Designing a minibinder for ribosomal protein bS20

A helical surface that mixes oily side chains with positive charges asks two things of a binder. Leucines and valines favor a close-fitting partner that shields them from water, while the lysines and arginines beside them need to stay wet or find a polar partner. This was the problem posed by bS20, an RNA-binding protein of the bacterial small ribosomal subunit.

The target sequence was: MAKSKSSVKRARQNRERRARNMSVKSAVKTAVKKVDHAIQSGDREATRQELIQATSMLNKASAKSVIPRRRASRKISRLSRRVSALVKPAEAGL

The starting minibinder, 94 residues long, was: DDDDDDDDDDEFVIALLEAFLIFLRTGDLDYFSRRVRELRRRAPPSLRPVIAAADRVIEVEEARRRGEAGADEAAVRRAYSAFLRAALDALDSN

Folding the sequences together gives this model.
């Protein structure tokens, strides 16, 4: 068993991960280009709309294990908790 | 095995992008500045342009918050756009 089942599985998982990484990277680039374009236009409302879409795409990419899902989720949780502390708990405490 | 290094660079850039998007949504410049400092310590040399552009964002934003002449909304938009373009270039280089 020089090439064990776990070794073959690891090699296939690396190829599949790379393919997903390329697809997610393309989606990330597209979302970032839209944010940049909105910023250049000076339209703050368009920029906020594109930010929401980019944030959603980053969260979706994390679910595919290409972007560190744990890192992204942890950061958002920490910031959400601080924002909730500034906003009354009744509004944030569902 | 060496293929994973390219994925690490993309993860660095995406982490910077995430921090920037959170900063844009929350206004938390201290958070962004801290994340840039952390990532700079570990960033490969190929990402120096992205880090420098993030530093420019922080510099211009601080100047705007101090009310300095020349640090108007257009200067801020240019700094944001330069950072996003540097991040896109870094993602394209992989």

All structures here were computed, and each effect on binding was judged from a model's assessment of the interface, with nothing measured.

The starting binder mainly used its first and fourth helices. Its L17, L21, L84 and L88 lay against a hydrophobic stretch that included target V32, V35 and L51, while its D10 and D92 formed salt bridges with target K25 and K29. Each design made swaps in the parent, meaning the best binder up to that point. The modelled pose moved in nearly every design, so a residue's contacts could differ from one parent to another.

The first design swapped E to L at position 18, and the modelled interaction got stronger. In the binder's first helix, the glutamate had rested against target A72, whereas the leucine lay against target T55 and L58. As the pose adjusted, binder R25 reached target I52 and binder E11 left target P68. Burying a carboxylate without a partner is costly, so a hydrocarbon side chain probably suited this spot better. This design became the parent.

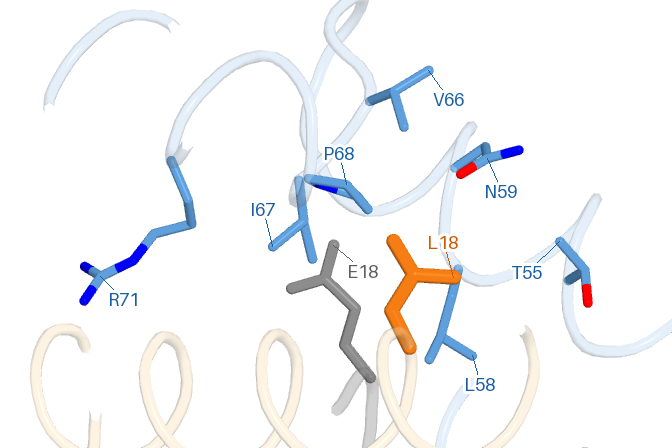
E to L at position 18 near target T55 and L58, with the old side chain in gray, the new one in orange and target residues in blue. The close-ups each come from a single predicted structure, whose polar contacts are dashed; the description keeps to bonds found in a majority of the models.

Swapping I to Y at position 14 was expected to enhance affinity. One helical turn from binder L18, the isoleucine had touched target V28 and L58. The tyrosine kept those neighbors and extended to target A61, suggesting that its flat ring covered the hydrophobic patch more fully. Y14 was carried forward with L18.

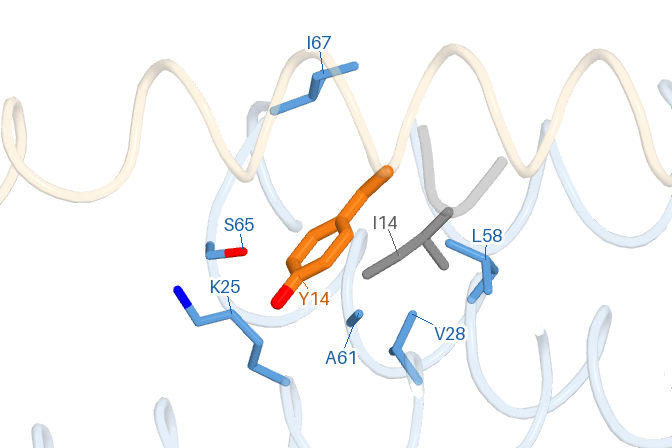
I to Y at position 14, with target V28, L58 and A61.

With T to S at position 26, predicted affinity stayed about level. Neither side chain made a lasting contact with the target from this spot late in the first helix, so the threonine's methyl group apparently contributed little. The parent was retained.

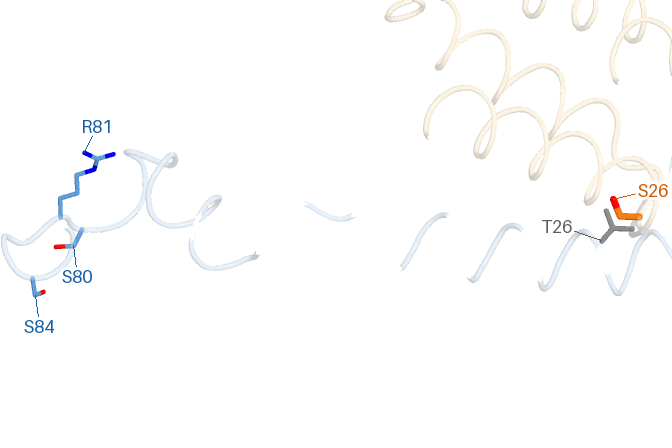
T to S at position 26, with target S80, R81 and S84.

The swap of S to A at position 81 left the modelled interaction much as it was. In the fourth helix, the serine had hydrogen bonded to target D36, while alanine, lacking the hydroxyl, only grazed target D36 and Q40. Elsewhere, binder D7 gained a salt bridge to target R17 and binder L21 met target V35, which may have offset the loss. The serine stayed.

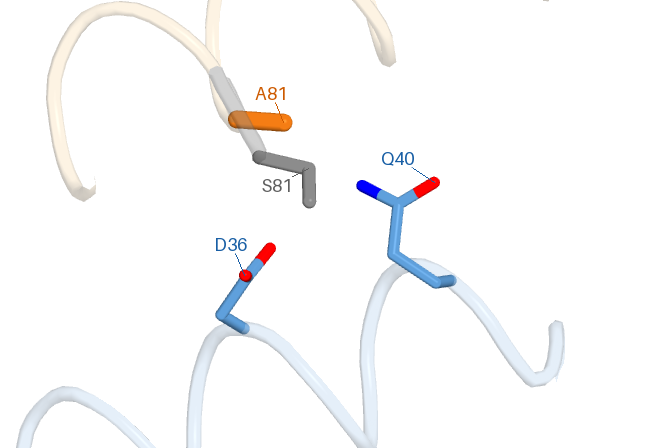
S to A at position 81, with target D36 and Q40.

Changing E to Y at position 11 was expected to have little effect on affinity. The glutamate had only brushed target S65, in a loop, and the tyrosine settled against it more fully. Laying a ring on a small polar residue probably buried little hydrophobic surface, and the swap was not kept.

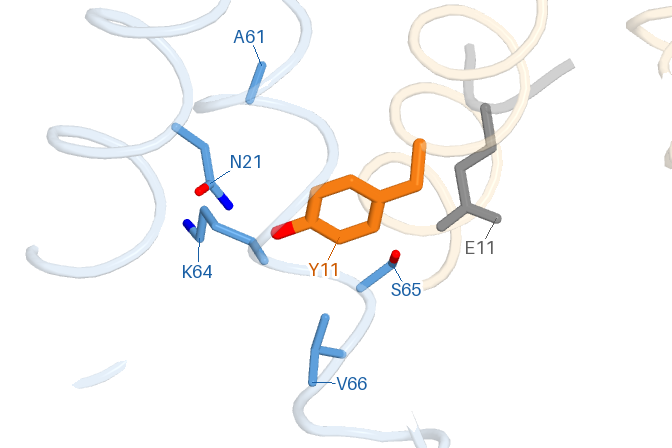
E to Y at position 11, with target K64, S65 and V66.

Another design paired D to W at position 3 with L to Y at position 91, and the modelled interaction got much weaker. Binder D3 had formed a salt bridge with target R18, but the tryptophan found no stable partner. In the fourth helix, L91 had lain against target K25 and K29 and made a backbone hydrogen bond to K25; the tyrosine preserved only the packing with K25. Either loss could have mattered, and the paired swaps could not be judged separately. Both were discarded.

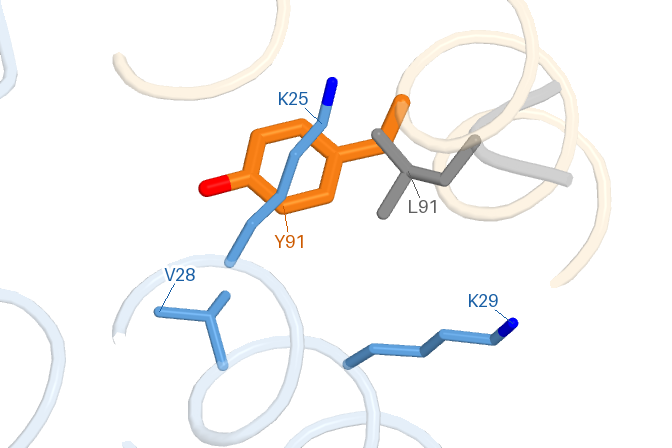
L to Y at position 91, with target K25, V28 and K29.

Swapping T to R at position 26 made no real difference to predicted affinity. Despite its length and charge, arginine engaged the target no more steadily than threonine or serine had. The parent kept T26.

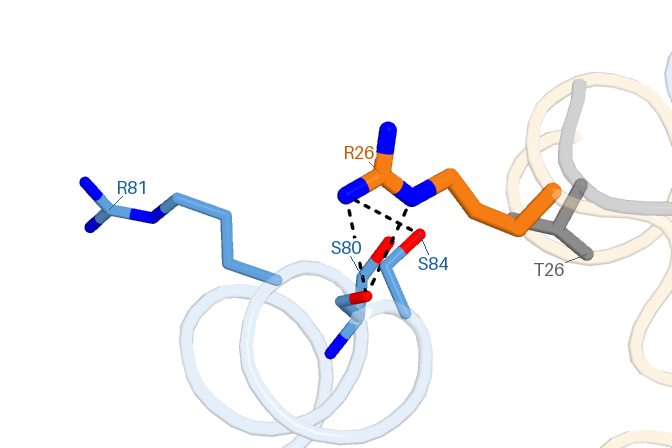
T to R at position 26, with target S80, R81 and S84.

Together, D to S at position 1 and D to N at position 10 were expected to enhance affinity. Position 1, at the binder's tip, had no settled target contact before or after. Binder D10 had packed against target K25 and formed a salt bridge with it, while the neutral asparagine only skimmed that lysine. Meanwhile N94, at the binder's other end, gained a backbone hydrogen bond to target K25. Perhaps the lysine was freed for a better arrangement, or thinning the binder's crowded negative charges helped, but neither swap was tested alone. Both entered the parent.

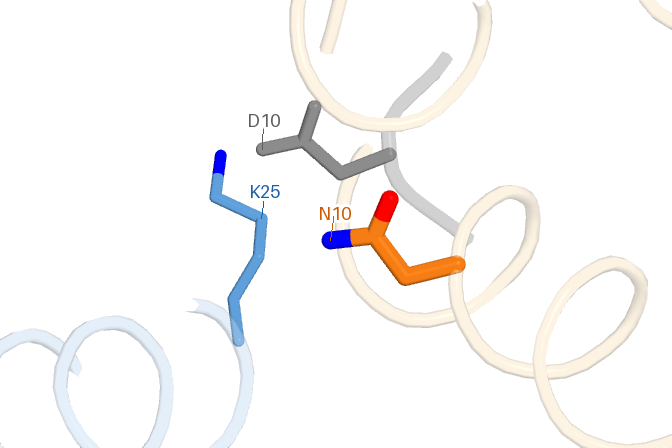
D to N at position 10, with target K25.

After a swap of N to W at position 10, the modelled interaction got weaker. The asparagine had made only glancing contact with target K25, whereas the tryptophan pressed against target N21 and V66. Those added contacts did not explain the decline, though the bulky ring may have nudged the binder into a poorer pose. N10 remained.

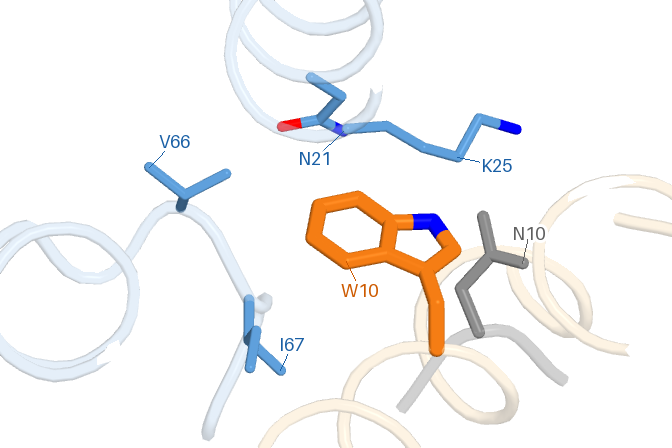
N to W at position 10, with target N21, K25 and V66.

A design with I to K at position 22 was predicted to bind about as well as the parent. The isoleucine had reached from the first helix to target V87, and the lysine held no consistent contact. That hydrophobic touch therefore seemed dispensable, but the swap offered no gain and was left behind.

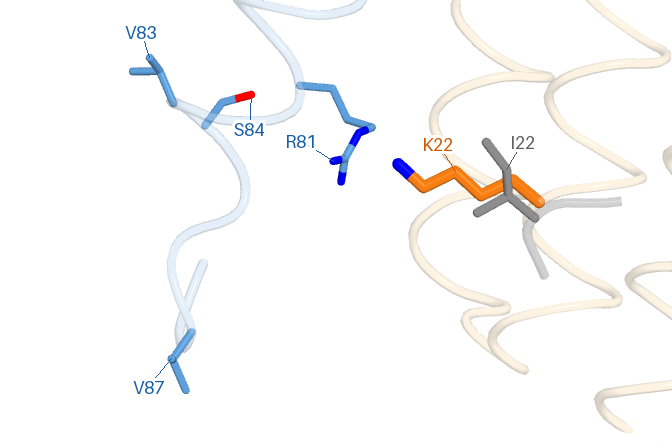
I to K at position 22, with target V83, S84 and V87.

Combining I to K at position 22 with T to S at position 26 left expected affinity essentially unchanged. Target V87 lost both its packing with binder I22 and its faint contact with binder T26. A salt bridge from binder E73 to target R44 also disappeared. None of these appeared to bear much load, and the parent stood.

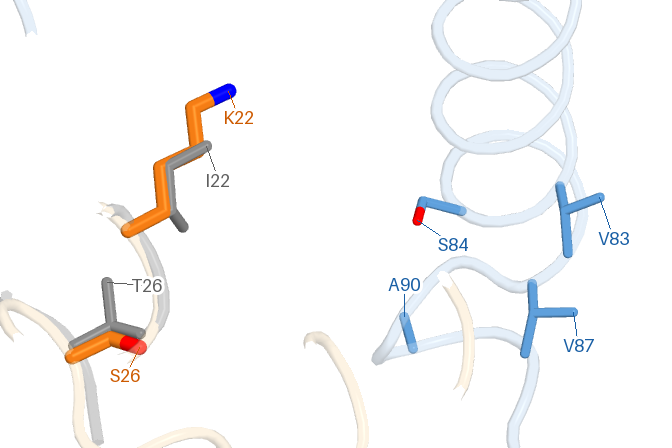
I to K at position 22 and T to S at position 26, with target V83, S84 and V87.

With D to N at position 4 and Y to W at position 80, the modelled interaction held about steady. The asparagine gave up binder D4's salt bridge to target R17, and the link between binder E73 and target R44 was again absent. In the fourth helix, tryptophan leaned on target I39 as tyrosine had. Both swaps may have been harmless, or their effects may have cancelled. Neither was adopted.

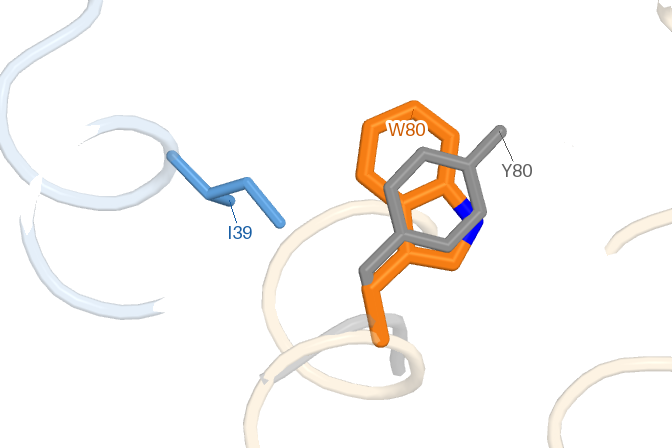
Y to W at position 80, with target I39.

Swapping D to R at position 8 along with R to L at position 25 scarcely altered predicted affinity. Binder D8 had grazed target I67, and its replacement had no regular partner. Binder R25 had lain against target L51 and I52, while the leucine met target L51 and V83. The arginine had probably been using the hydrocarbon part of its side chain, a role leucine could also fill. The pose held, although binder E73 lost its bridge to target R44, and the parent was unchanged.

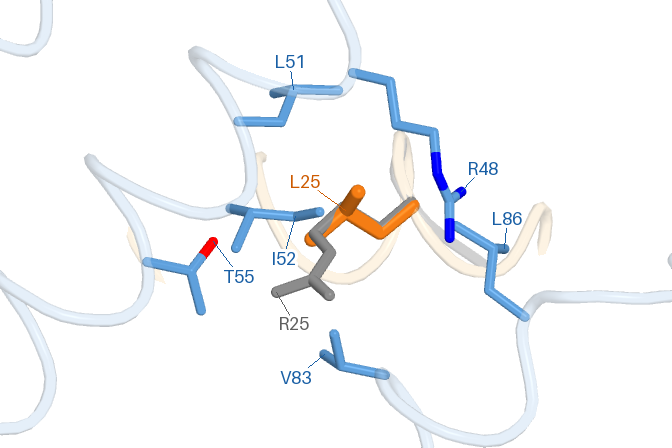
R to L at position 25, with target L51, I52 and V83 and the old binder laid onto the new pose.

The pairing of E to D at position 11 and D to I at position 92 was expected to reduce affinity. Binder E11 had lightly touched target S65 and I67, and the shorter aspartate brushed only S65. In the fourth helix, isoleucine still contacted target K29 but could not reproduce D92's salt bridge with it. Losing that charge pair was a plausible cause, though no design isolated it. The swaps were dropped.

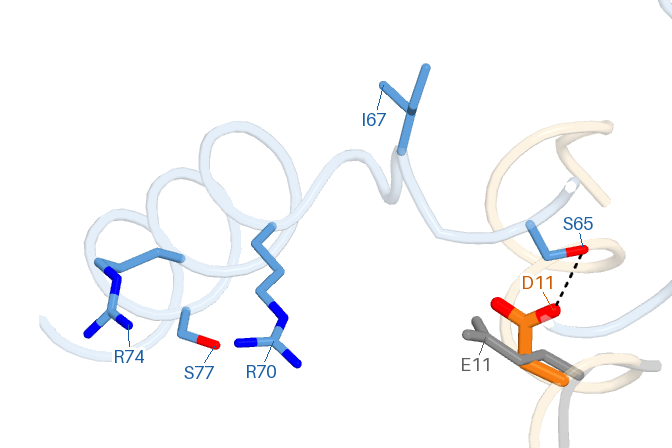
E to D at position 11, with target S65 and I67.

When L to V at position 18 accompanied Y to F at position 31, the modelled interaction got weaker. Valine still touched target L58, but binder Y14 lost target A61 and binder L17 lost target L58. In the second helix, phenylalanine lacked the tyrosine's slight contact with target V83. Valine is shorter than leucine and less comfortable in a helix, so it may have loosened the surrounding packing, although position 31 could also have contributed. The parent kept L18 and Y31.

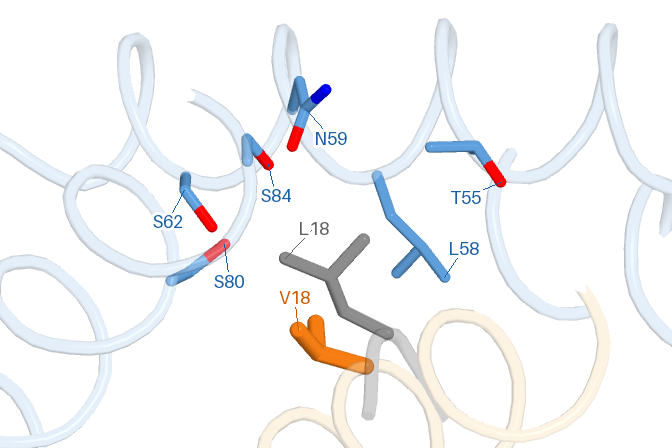
L to V at position 18, with target T55, L58 and N59.

A swap of F to Y at position 12 was predicted to be roughly neutral for affinity. The phenylalanine had no persistent target contact, whereas the tyrosine reached target L79, and binder L18 picked up target N59. The contacts alone did not show why these additions brought no benefit. F12 stayed.

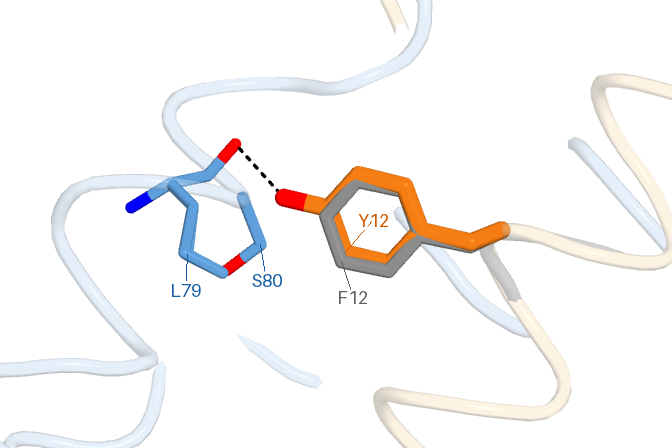
F to Y at position 12, with target L79 and S80 and the old binder laid onto the new pose.

Changing Y to W at position 14 was expected to reduce affinity sharply. The tyrosine had nestled among target V24, V28, L58 and A61. Of these, tryptophan retained only L58, turning instead to target K25, V66 and I67. Binder D7 also lost its hydrogen bond to target N21, and binder L17 came away from target L58. The patch seemed to have a preferred size, underfilled by isoleucine, matched by tyrosine and too tight for tryptophan. The swap was rejected.

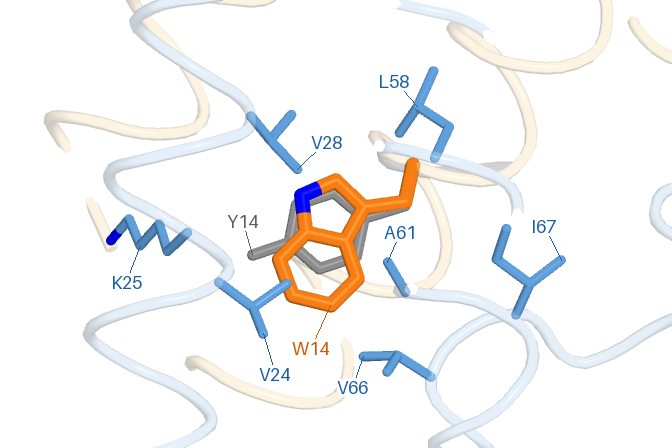
Y to W at position 14, with target V24, V28, L58, A61 and V66 and the old binder laid onto the new pose.

With R to N at position 77, the modelled interaction was about as strong as before. From the fourth helix, the arginine had stretched across target I39 and G42, while the shorter asparagine touched only I39. Neither the extra reach nor the charge appeared important, and the parent was kept.

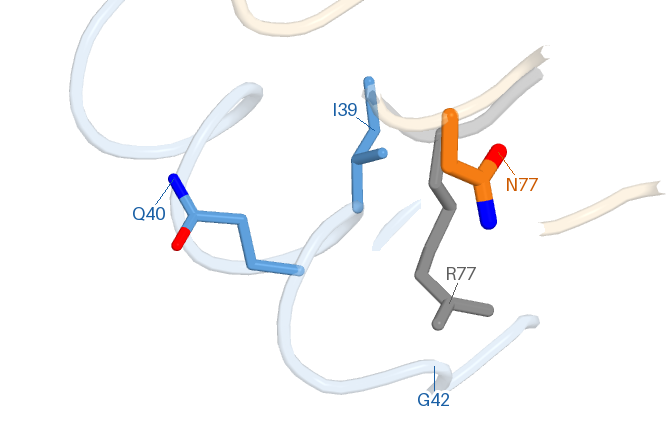
R to N at position 77, with target I39, Q40 and G42.

The best design overall thus carried D to S at position 1, D to N at position 10, I to Y at position 14 and E to L at position 18. Its modelled interaction was far stronger than the starting binder's, and its interface was predicted with confidence.

Its sequence was: SDDDDDDDDNEFVYALLLAFLIFLRTGDLDYFSRRVRELRRRAPPSLRPVIAAADRVIEVEEARRRGEAGADEAAVRRAYSAFLRAALDALDSN

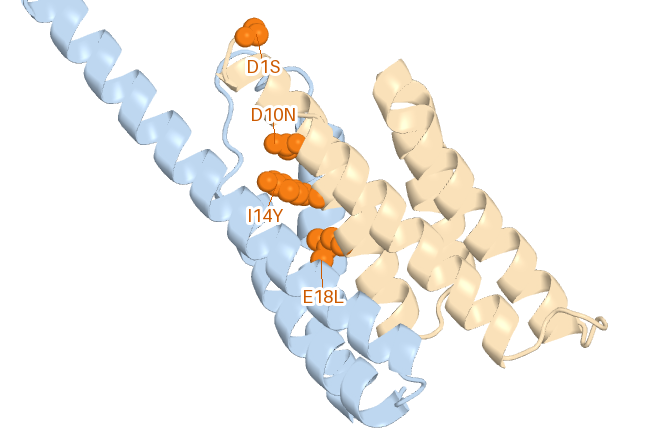
The whole final complex, with the target in pale blue, the binder in pale orange and side chains that differ from the start as orange spheres.

Against bS20, the predictions favored a well-fitted hydrophobic face on the binder's first helix. Tyrosine at position 14 covered target V24, V28, L58 and A61, and leucine at position 18 joined binder L17 and L21 around target L58. On the fourth helix, binder Y80, L84, L88 and L91 lined the target helix running from K25 to I39. Around this core, the predictions supported keeping binder D3 and D92 opposite target R18 and K29, keeping leucine at position 91, and using a modest neutral side chain at position 10, although that evidence came largely from paired swaps.

Binder positions 11, 12, 22, 26, 77 and 81 tolerated the single swaps tried there. The choices to avoid were glutamate at position 18, tryptophan at position 10 or 14, and possibly valine at position 18. Overall, the predictions favored side chains sized to the patch around target V28 and L58, with acidic partners for selected positive charges at the rim.